# Mutating a minibinder against a DUF6036 domain-containing protein

The target, a DUF6036 domain-containing protein from unclassified Chloroflexota: MDRDDLARVLGEVDRRLSASCDIAIVGGAAMILHFGARRATRDVDMLLLRGDTTELRQAIEAVAQRNDLPEDWMSDAAKGFADILPSDFYHRLTPLELPLQRLRVYALGCPEQTAMKIVALREQDLEDLELLLPQLSESDKRTLVAIMNHVSGFRMDWAQRIKYFLEEQGWPTE

The starting binder, 68 residues long: SKEAAIKVMEALAQELVARGPTAADRRNFARVLRYYARKYAGTDELDPERLARMTIPEQYERFRRVMQ

In silico complex, binder last:
């Protein structure tokens, strides 16, 4: 799914909702829709911010069947990463300008998206990081250090990965 | 820097060995090694498909040789 496909299938989900639903997108879909990636992705990873989980899942399944997509084409698989983010990540959510009525789509902030890509550390994540890193402000780099420090209380392996990646860039880690 | 990339890959190798790497872990590790070898050693010498058939420590040793 490229940018136009993503906008279309999100519109199909939106039209199947009866109540408003707020989501944050992460991963490849966020890279394409918000961070300027020119590629296609297979799926949409999201965090449910507000809304009815059952109605959303039903809409996602119906869109999958109509479009011959995998049942899990849109899911909250990234939920575990969000649970370890500092609570102020909500302040950096950026609304996407999509012509939707009930579904509100946000992107995670650049430092949060960067941290999640570093923790995942796959080949596509490294390519996405090349696009994300130049977009980080000096304030965002300080937020990355704050994320690293917060994560160290729960997953030291992930915090260490962030630390070494920042060192690889020549950036402060304290 | 080259040294920081070595540290990143050493840390990831230790994590994978400790928890028991899957076939997908070996494939992903090999691809990340190629990425850093290209970036810091200027080489396409590491073949990810061949590396993925090796253990994580063997892959890391091949990486260390090209990063010298």
């Amino acid at each position: 799914m490229d940018r136009d496909d993503l906008a279309r299938v999100l519109g199909e989900v939106d039209r199947r909702l009866s109540a408003s639903c707020d989501i944050a997108i992460v991963g490849g879909a966020a890279m394409i829709l918000h961070f300027g990636a020119r590629r296609a992705t297979r799926d949409v990873d999201m965090l449910l911010l507000r809304g009815d989980t059952t109605e959303l899942r039903q809409a996602i399944e119906a869109v999958a069947q109509r479009n011959d997509l995998p049942e899990d084409w849109m899911s909250d698989a990234a939920k575990g990463f969000a649970d370890i983010l500092p609570s102020d990540f909500y302040h950096r959510l950026t609304p996407l300008e999509l012509p939707l009525q009930r579904l509100r789509v946000y992107a995670l902030g650049c430092p949060e998206q960067t941290a999640m890509k570093i923790v995942a550390l796959r080949e596509q994540d490294l390519e996405d990081l090349e696009l994300l890193l130049p977009q980080l402000s000096e304030s965002d780099k300080r937020t990355l250090v704050a994320i690293m420090n917060h994560v160290s209380g729960f997953r030291m392996d992930w915090a260490q990965r962030i630390k070494y990646f920042l060192e690889e860039q020549g950036w402060p880690t304290e | 820097s080259k040294e920081a990339a070595i540290k990143v890959m050493e840390a990831l190798a230790q994590e994978l060995v400790a928890r028991g790497p899957t076939a997908a872990d070996r494939r992903n590790f090999a691809r990340v090694l190629r990425y850093y070898a290209r970036k810091y050693a200027g080489t396409d010498e590491l073949d990810p498909e061949r590396l993925a058939r090796m253990t994580i420590p063997e892959q890391y040793e091949r990486f260390r040789r090209v990063m010298q």

The site has two parts. Target residues A120 to E130 offer a short loop (L121, R122) and a helix bearing E123, L126, E127 and E130. A helical stretch from D157 to E168 adds R161, Y164 and more acidic side chains. Binder helix 1 lies mainly along this second part, while helix 2 follows the first and also reaches E168.

All structures and binding effects here are computed predictions, not experimental findings. Each mutant is made from, and compared with, the reference, meaning the best design so far. Mutated residues always belong to the binder.

## K39F

K39, in helix 2, only grazes the target's E168. Phenylalanine here is predicted to bind worse, and the model cannot place the mutant with confidence. Losing a positive charge near an acidic surface may be the cause, though there are no reliable new contacts to check.

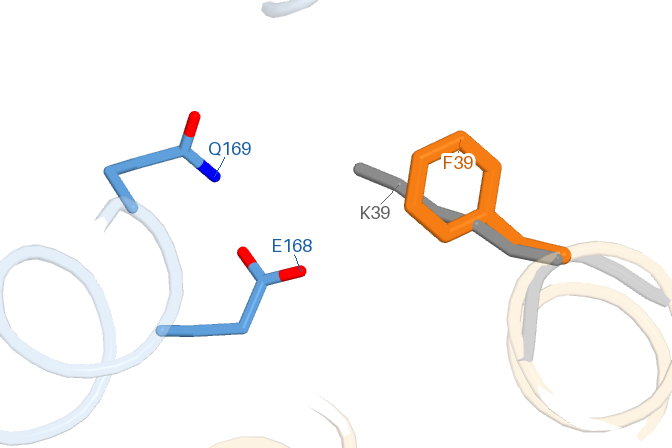
K39F overlaid on the reference pose near E168 and Q169, with the old side chain gray, the new one orange and target residues blue. Dashes in these pictures mark polar contacts in a single prediction; only those that persist from model to model count as bonds in the text.

## A4S

A4, in helix 1, rests against the target's E167 and E168. With serine, predicted binding is essentially unchanged, so the reference stays. S4 keeps the E168 contact, the binder's K7 loses its salt bridge to E167, and its Y35 gains contact with E127. Serine is little larger than alanine, which may explain the tolerance.

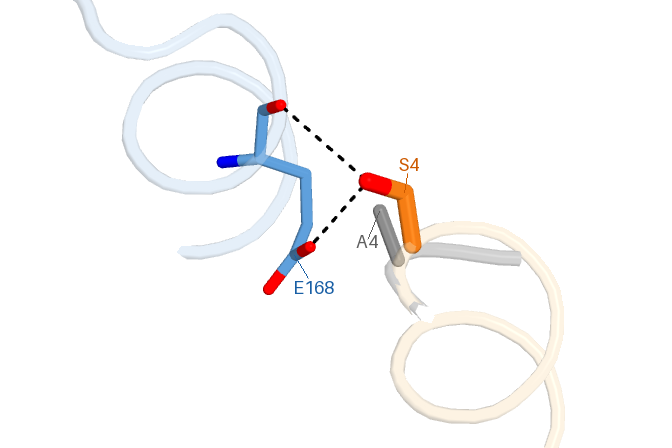
A4S beside target E168, with the old binder overlaid on the new pose.

## Y36I

Y36, in helix 2, lightly brushes the target's L126, F165 and E168. The isoleucine mutant is a poorer predicted binder and has no dependable pose. Isoleucine is hydrophobic but short and branched, so the reach of the ring or its hydroxyl may matter more than those light contacts suggest.

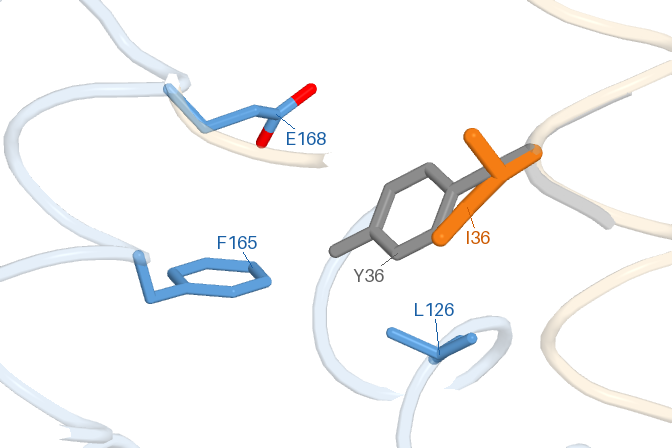
Y36I overlaid on the reference pose, with target L126, F165 and E168.

## V32F

V32, in helix 2, sits against the target's R122 and L126. The calculation disfavors phenylalanine and leaves the binding mode uncertain. A plausible reading is that valine already fills the space and a ring would crowd it.

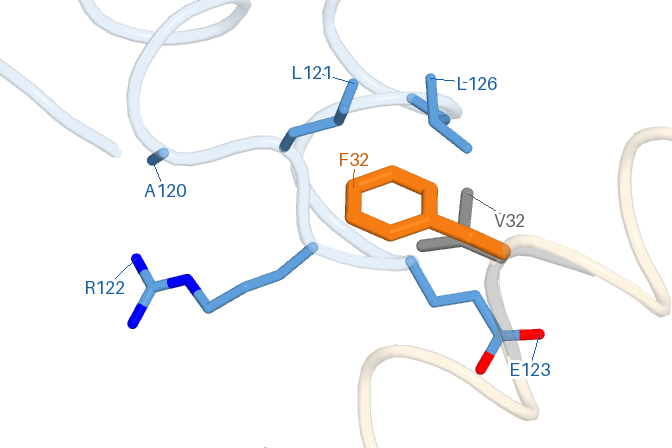
V32F overlaid on the reference pose, among target A120, L121, R122, E123 and L126.

## A5G

A5, in helix 1, makes only glancing contact with the target's E168. The glycine mutant is predicted to bind better and becomes the reference. G5 skims E168 just as alanine does, so the contacts do not explain the gain. Glycine normally costs helix stability, though that cost tends to be smaller near a helix end.

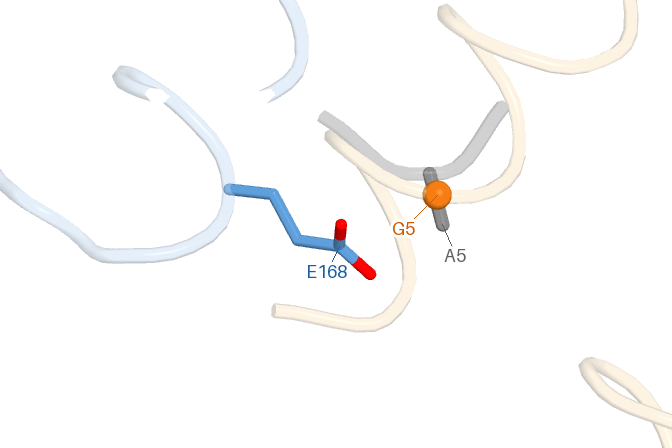
A5G beside target E168.

## L12Y+R31K

L12, in helix 1, scarcely reaches the target's L121 and R161, while R31, in helix 2, lies against E123. The pair is favored by the calculation, and both mutations are carried forward.

Y12 now packs against L121 and R161 and hydrogen-bonds to the L121 backbone. K31 keeps the E123 contact, and the binder's K39 gains a salt bridge to E168. The ring plausibly fills space that leucine leaves open, but this mutant alone cannot apportion the credit.

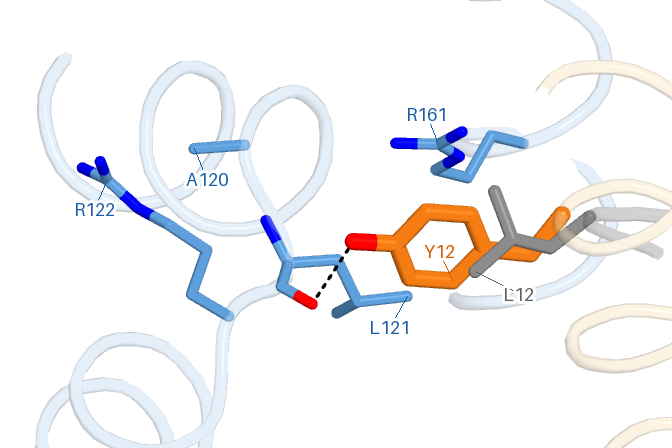
L12Y among target A120, L121, R122 and R161.

## A4G

In the current reference, A4 leans on the target's E168. Removing its methyl group gives a better predicted binder, which takes over as the reference. G4 only brushes Y164 and E168, and the binder's Y12 loses its hydrogen bond to L121. Since no strong new contact appears, the benefit may come from giving the start of helix 1 more room against the target.

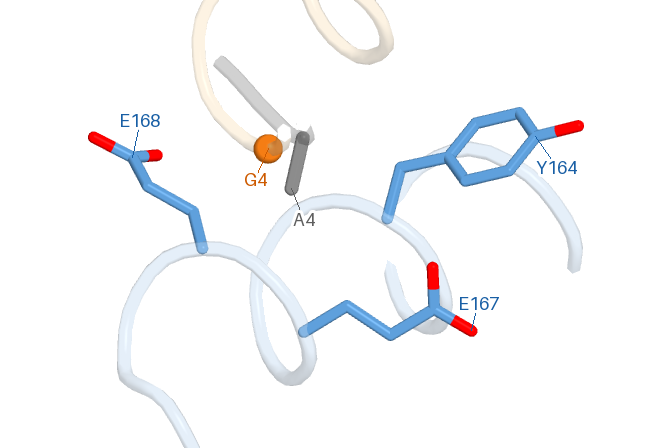
A4G near target Y164, E167 and E168.

## V66A

V66, in helix 4, has no lasting contact with the target. The calculation is indifferent to alanine here, and the mutation is not kept. A66 also stays clear of the target, as suits a position outside the interface.

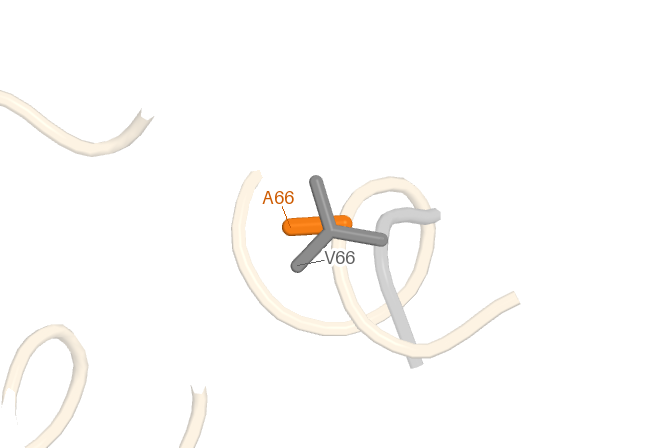
V66A, with no target residue close enough to draw.

## Y12V

The binder's Y12 lies against the target's L121 and R161. Valine is predicted to bind far worse. V12 hardly reaches either residue, much like the original leucine. This single mutation shows that position 12 matters in the model, probably because a large side chain is needed to span the gap.

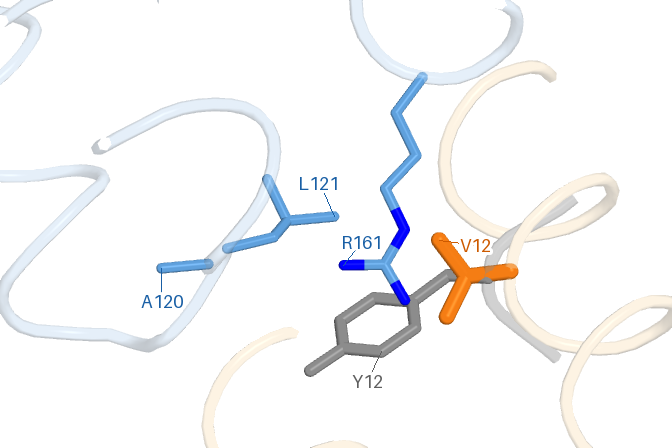
Y12V with target A120, L121 and R161.

## Y12F

This mutation removes just the hydroxyl from the ring that contacts the target's L121 and R161. Predicted binding holds about level, and tyrosine stays in the reference. F12 preserves both contacts, while the binder's N28 gains a hydrogen bond to the L121 backbone. Taken with valine, this suggests that the ring matters and the hydroxyl is dispensable.

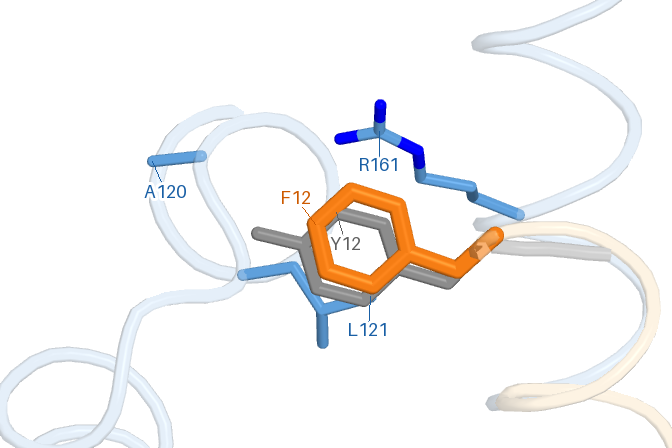
Y12F with target A120, L121 and R161.

## N28D

N28, in helix 2, rests on the target's R122. Aspartate is neither favored nor disfavored by the calculation and is not adopted. D28 touches R122 in the same way, without forming a salt bridge. Opposite charges placed close together do not automatically pair up.

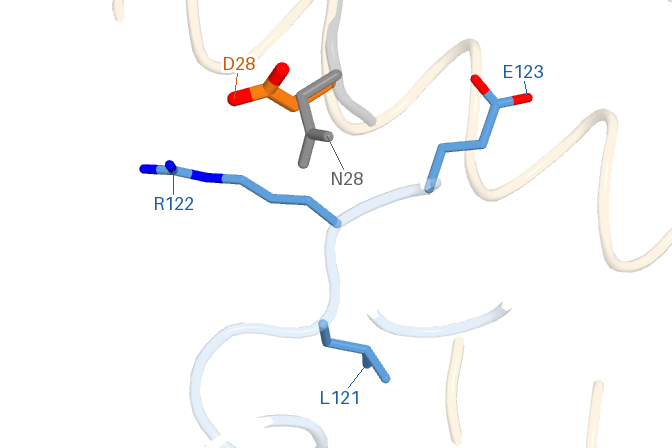
N28D near target L121, R122 and E123.

## G4L

The binder's G4 is in faint contact with the target's Y164 and E168. Leucine makes a much poorer predicted binder. L4 presses on E167 and E168, and the backbone hydrogen bond between the binder's S1 and E168 disappears. Size offers a consistent reading of this position: glycine does best, alanine and serine are comparable, and leucine probably wedges the helix end away.

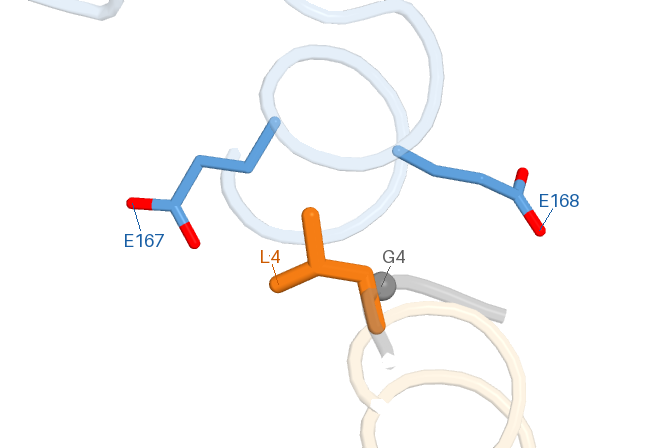
G4L against target E167 and E168.

## Y40R

Y40, in helix 2, both packs against and hydrogen-bonds to the target's E168. The calculation strongly disfavors arginine. R40 does form a salt bridge with E168, but the ring's packing is gone. The binder's Y36 also loses a hydrogen bond it makes to E168 in the reference, and K39 switches its salt bridge from E168 to E130. The new charge pair apparently cannot replace the arrangement it disrupts.

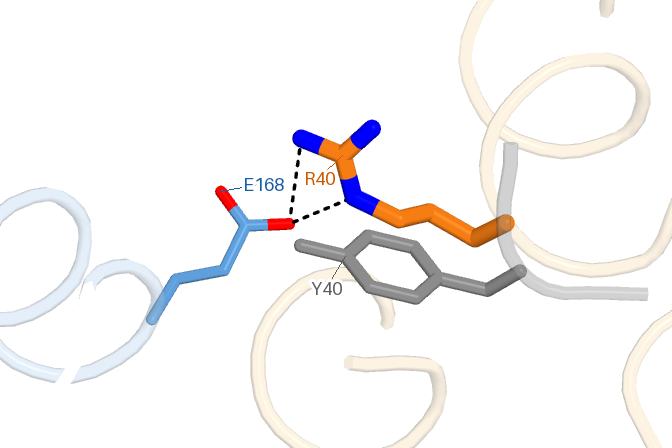
Y40R beside target E168.

## Y35R

Y35, in helix 2, contacts the target's L126 and E130 and hydrogen-bonds to the latter. The arginine mutant is predicted to bind about equally well, so the reference stands.

R35 keeps the L126 contact and forms salt bridges with E127 and E130. Elsewhere on the binder, Y12 gains hydrogen bonds to the A120 and L121 backbone, while R34 loses its salt bridge to E123. Gains and losses may cancel, with arginine's long chain and polar tip standing in for tyrosine.

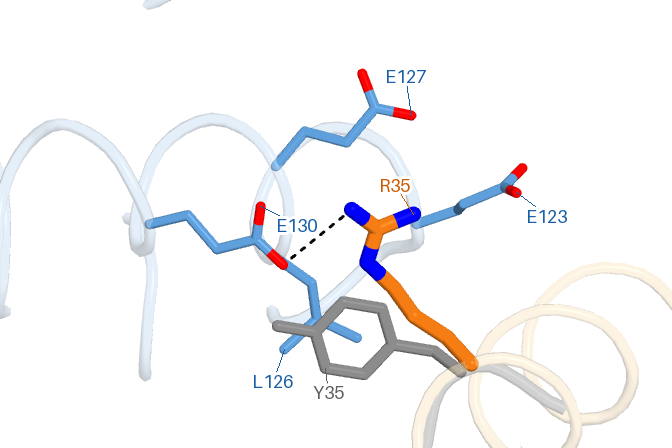
Y35R among target E123, L126, E127 and E130.

## S1T+Y36N

S1, at the binder's N-terminus, shares a backbone hydrogen bond with the target's E168. Y36 now packs against L126 and E168 and hydrogen-bonds to E168. The double mutant is predicted to bind much worse, and no trustworthy pose emerges. Losing the tyrosine is a reasonable suspect, given the isoleucine result, but S1T may also contribute.

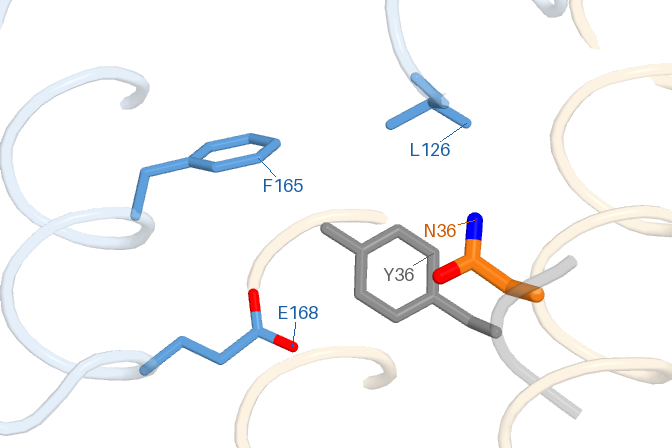
Y36N overlaid on the reference pose, with target L126, F165 and E168.

## K7E

K7, in helix 1, lies along the target's Y164. Reversing its charge is heavily disfavored by the calculation. E7 loses the Y164 contact and sits close to the target's negatively charged E167. Repulsion and lost packing probably both play a part.

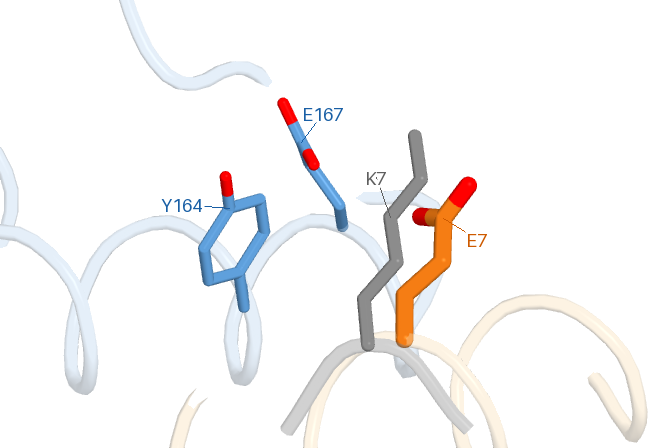
K7E near target Y164 and E167.

## A24E

A24, in helix 2, makes no consistent contact with the target. Glutamate yields a better predicted binder and is carried forward.

E24 just reaches the target's R122, without a salt bridge, and the other changes are around helix 1. The binder's V8 gains contact with E168, its A11 meets Q160 and R161, and its E15 no longer sits close to the like-charged D157. The S1 hydrogen bond and Y36 packing at E168 are lost. Long-range attraction to R122 or a small shift in pose could account for the gain.

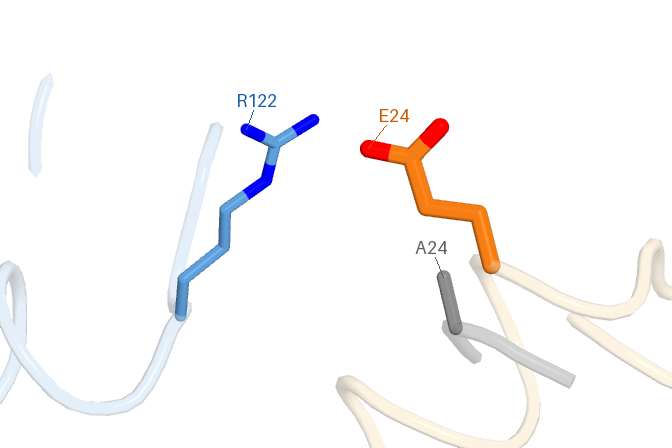
A24E near target R122.

## A11V

A11, in helix 1, nestles against the target's Q160, R161 and Y164. Valine is predicted to bind worse and is not kept.

V11 retains Q160 and Y164 but loses R161. The binder's V8 parts from E168, and its E15 leaves W158 and again approaches D157. A new salt bridge from E15 to the target's R155 and the restored S1 hydrogen bond do not compensate. The branched side chain probably nudges helix 1 out of a snug fit.

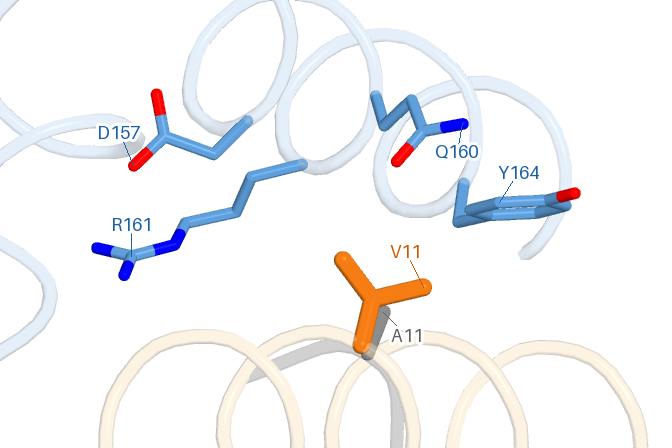
A11V among target D157, Q160, R161 and Y164.

## The final design

The best design carries A4G+A5G+L12Y+R31K+A24E. It is predicted to bind far better than the starting binder, and its interface is modelled with confidence.

Its sequence: SKEGGIKVMEAYAQELVARGPTAEDRRNFAKVLRYYARKYAGTDELDPERLARMTIPEQYERFRRVMQ

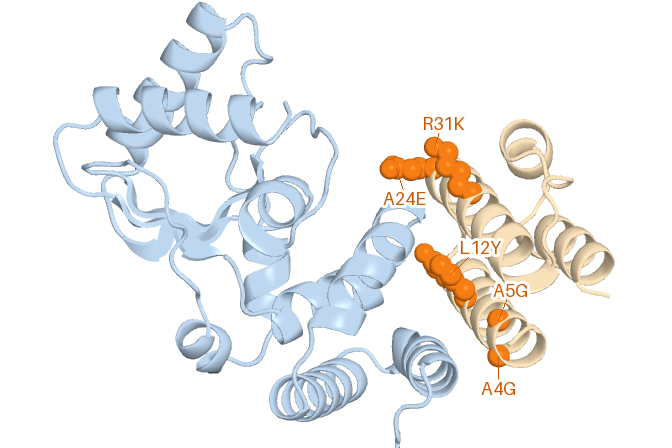
The final complex, with the target pale blue, the binder pale orange and side chains that differ from the start shown as orange spheres.

## What this target wants from a binder

Along helix 1, the predictions favor small residues where the binder runs close to the target: glycine at 4 and 5, and alanine at 11. Position 12 needs bulk, with either tyrosine or phenylalanine reaching the target's L121 and R161. The binder's K7 and V8 cover Y164, and its E15 pairs with R161.

Along helix 2, they favor a compact valine at 32 against the target's R122 and L126, tyrosines at 36 and 40 hydrogen-bonding to E168, and lysine over phenylalanine at 39. Position 35 accepts tyrosine or arginine, both long enough to touch L126 and offer E130 a polar partner. The binder's K31 and R34 face E123. Near R122, glutamate is favored at 24, while asparagine and aspartate serve about equally at 28.

The predictions argue against added bulk at 4, 11 or 32, a short side chain at 12, negative charge at 7, and the tested replacements for tyrosine at 36 and 40. Although much of the site is acidic, extra salt bridges alone do not improve predicted binding, and a close fit appears to count for more.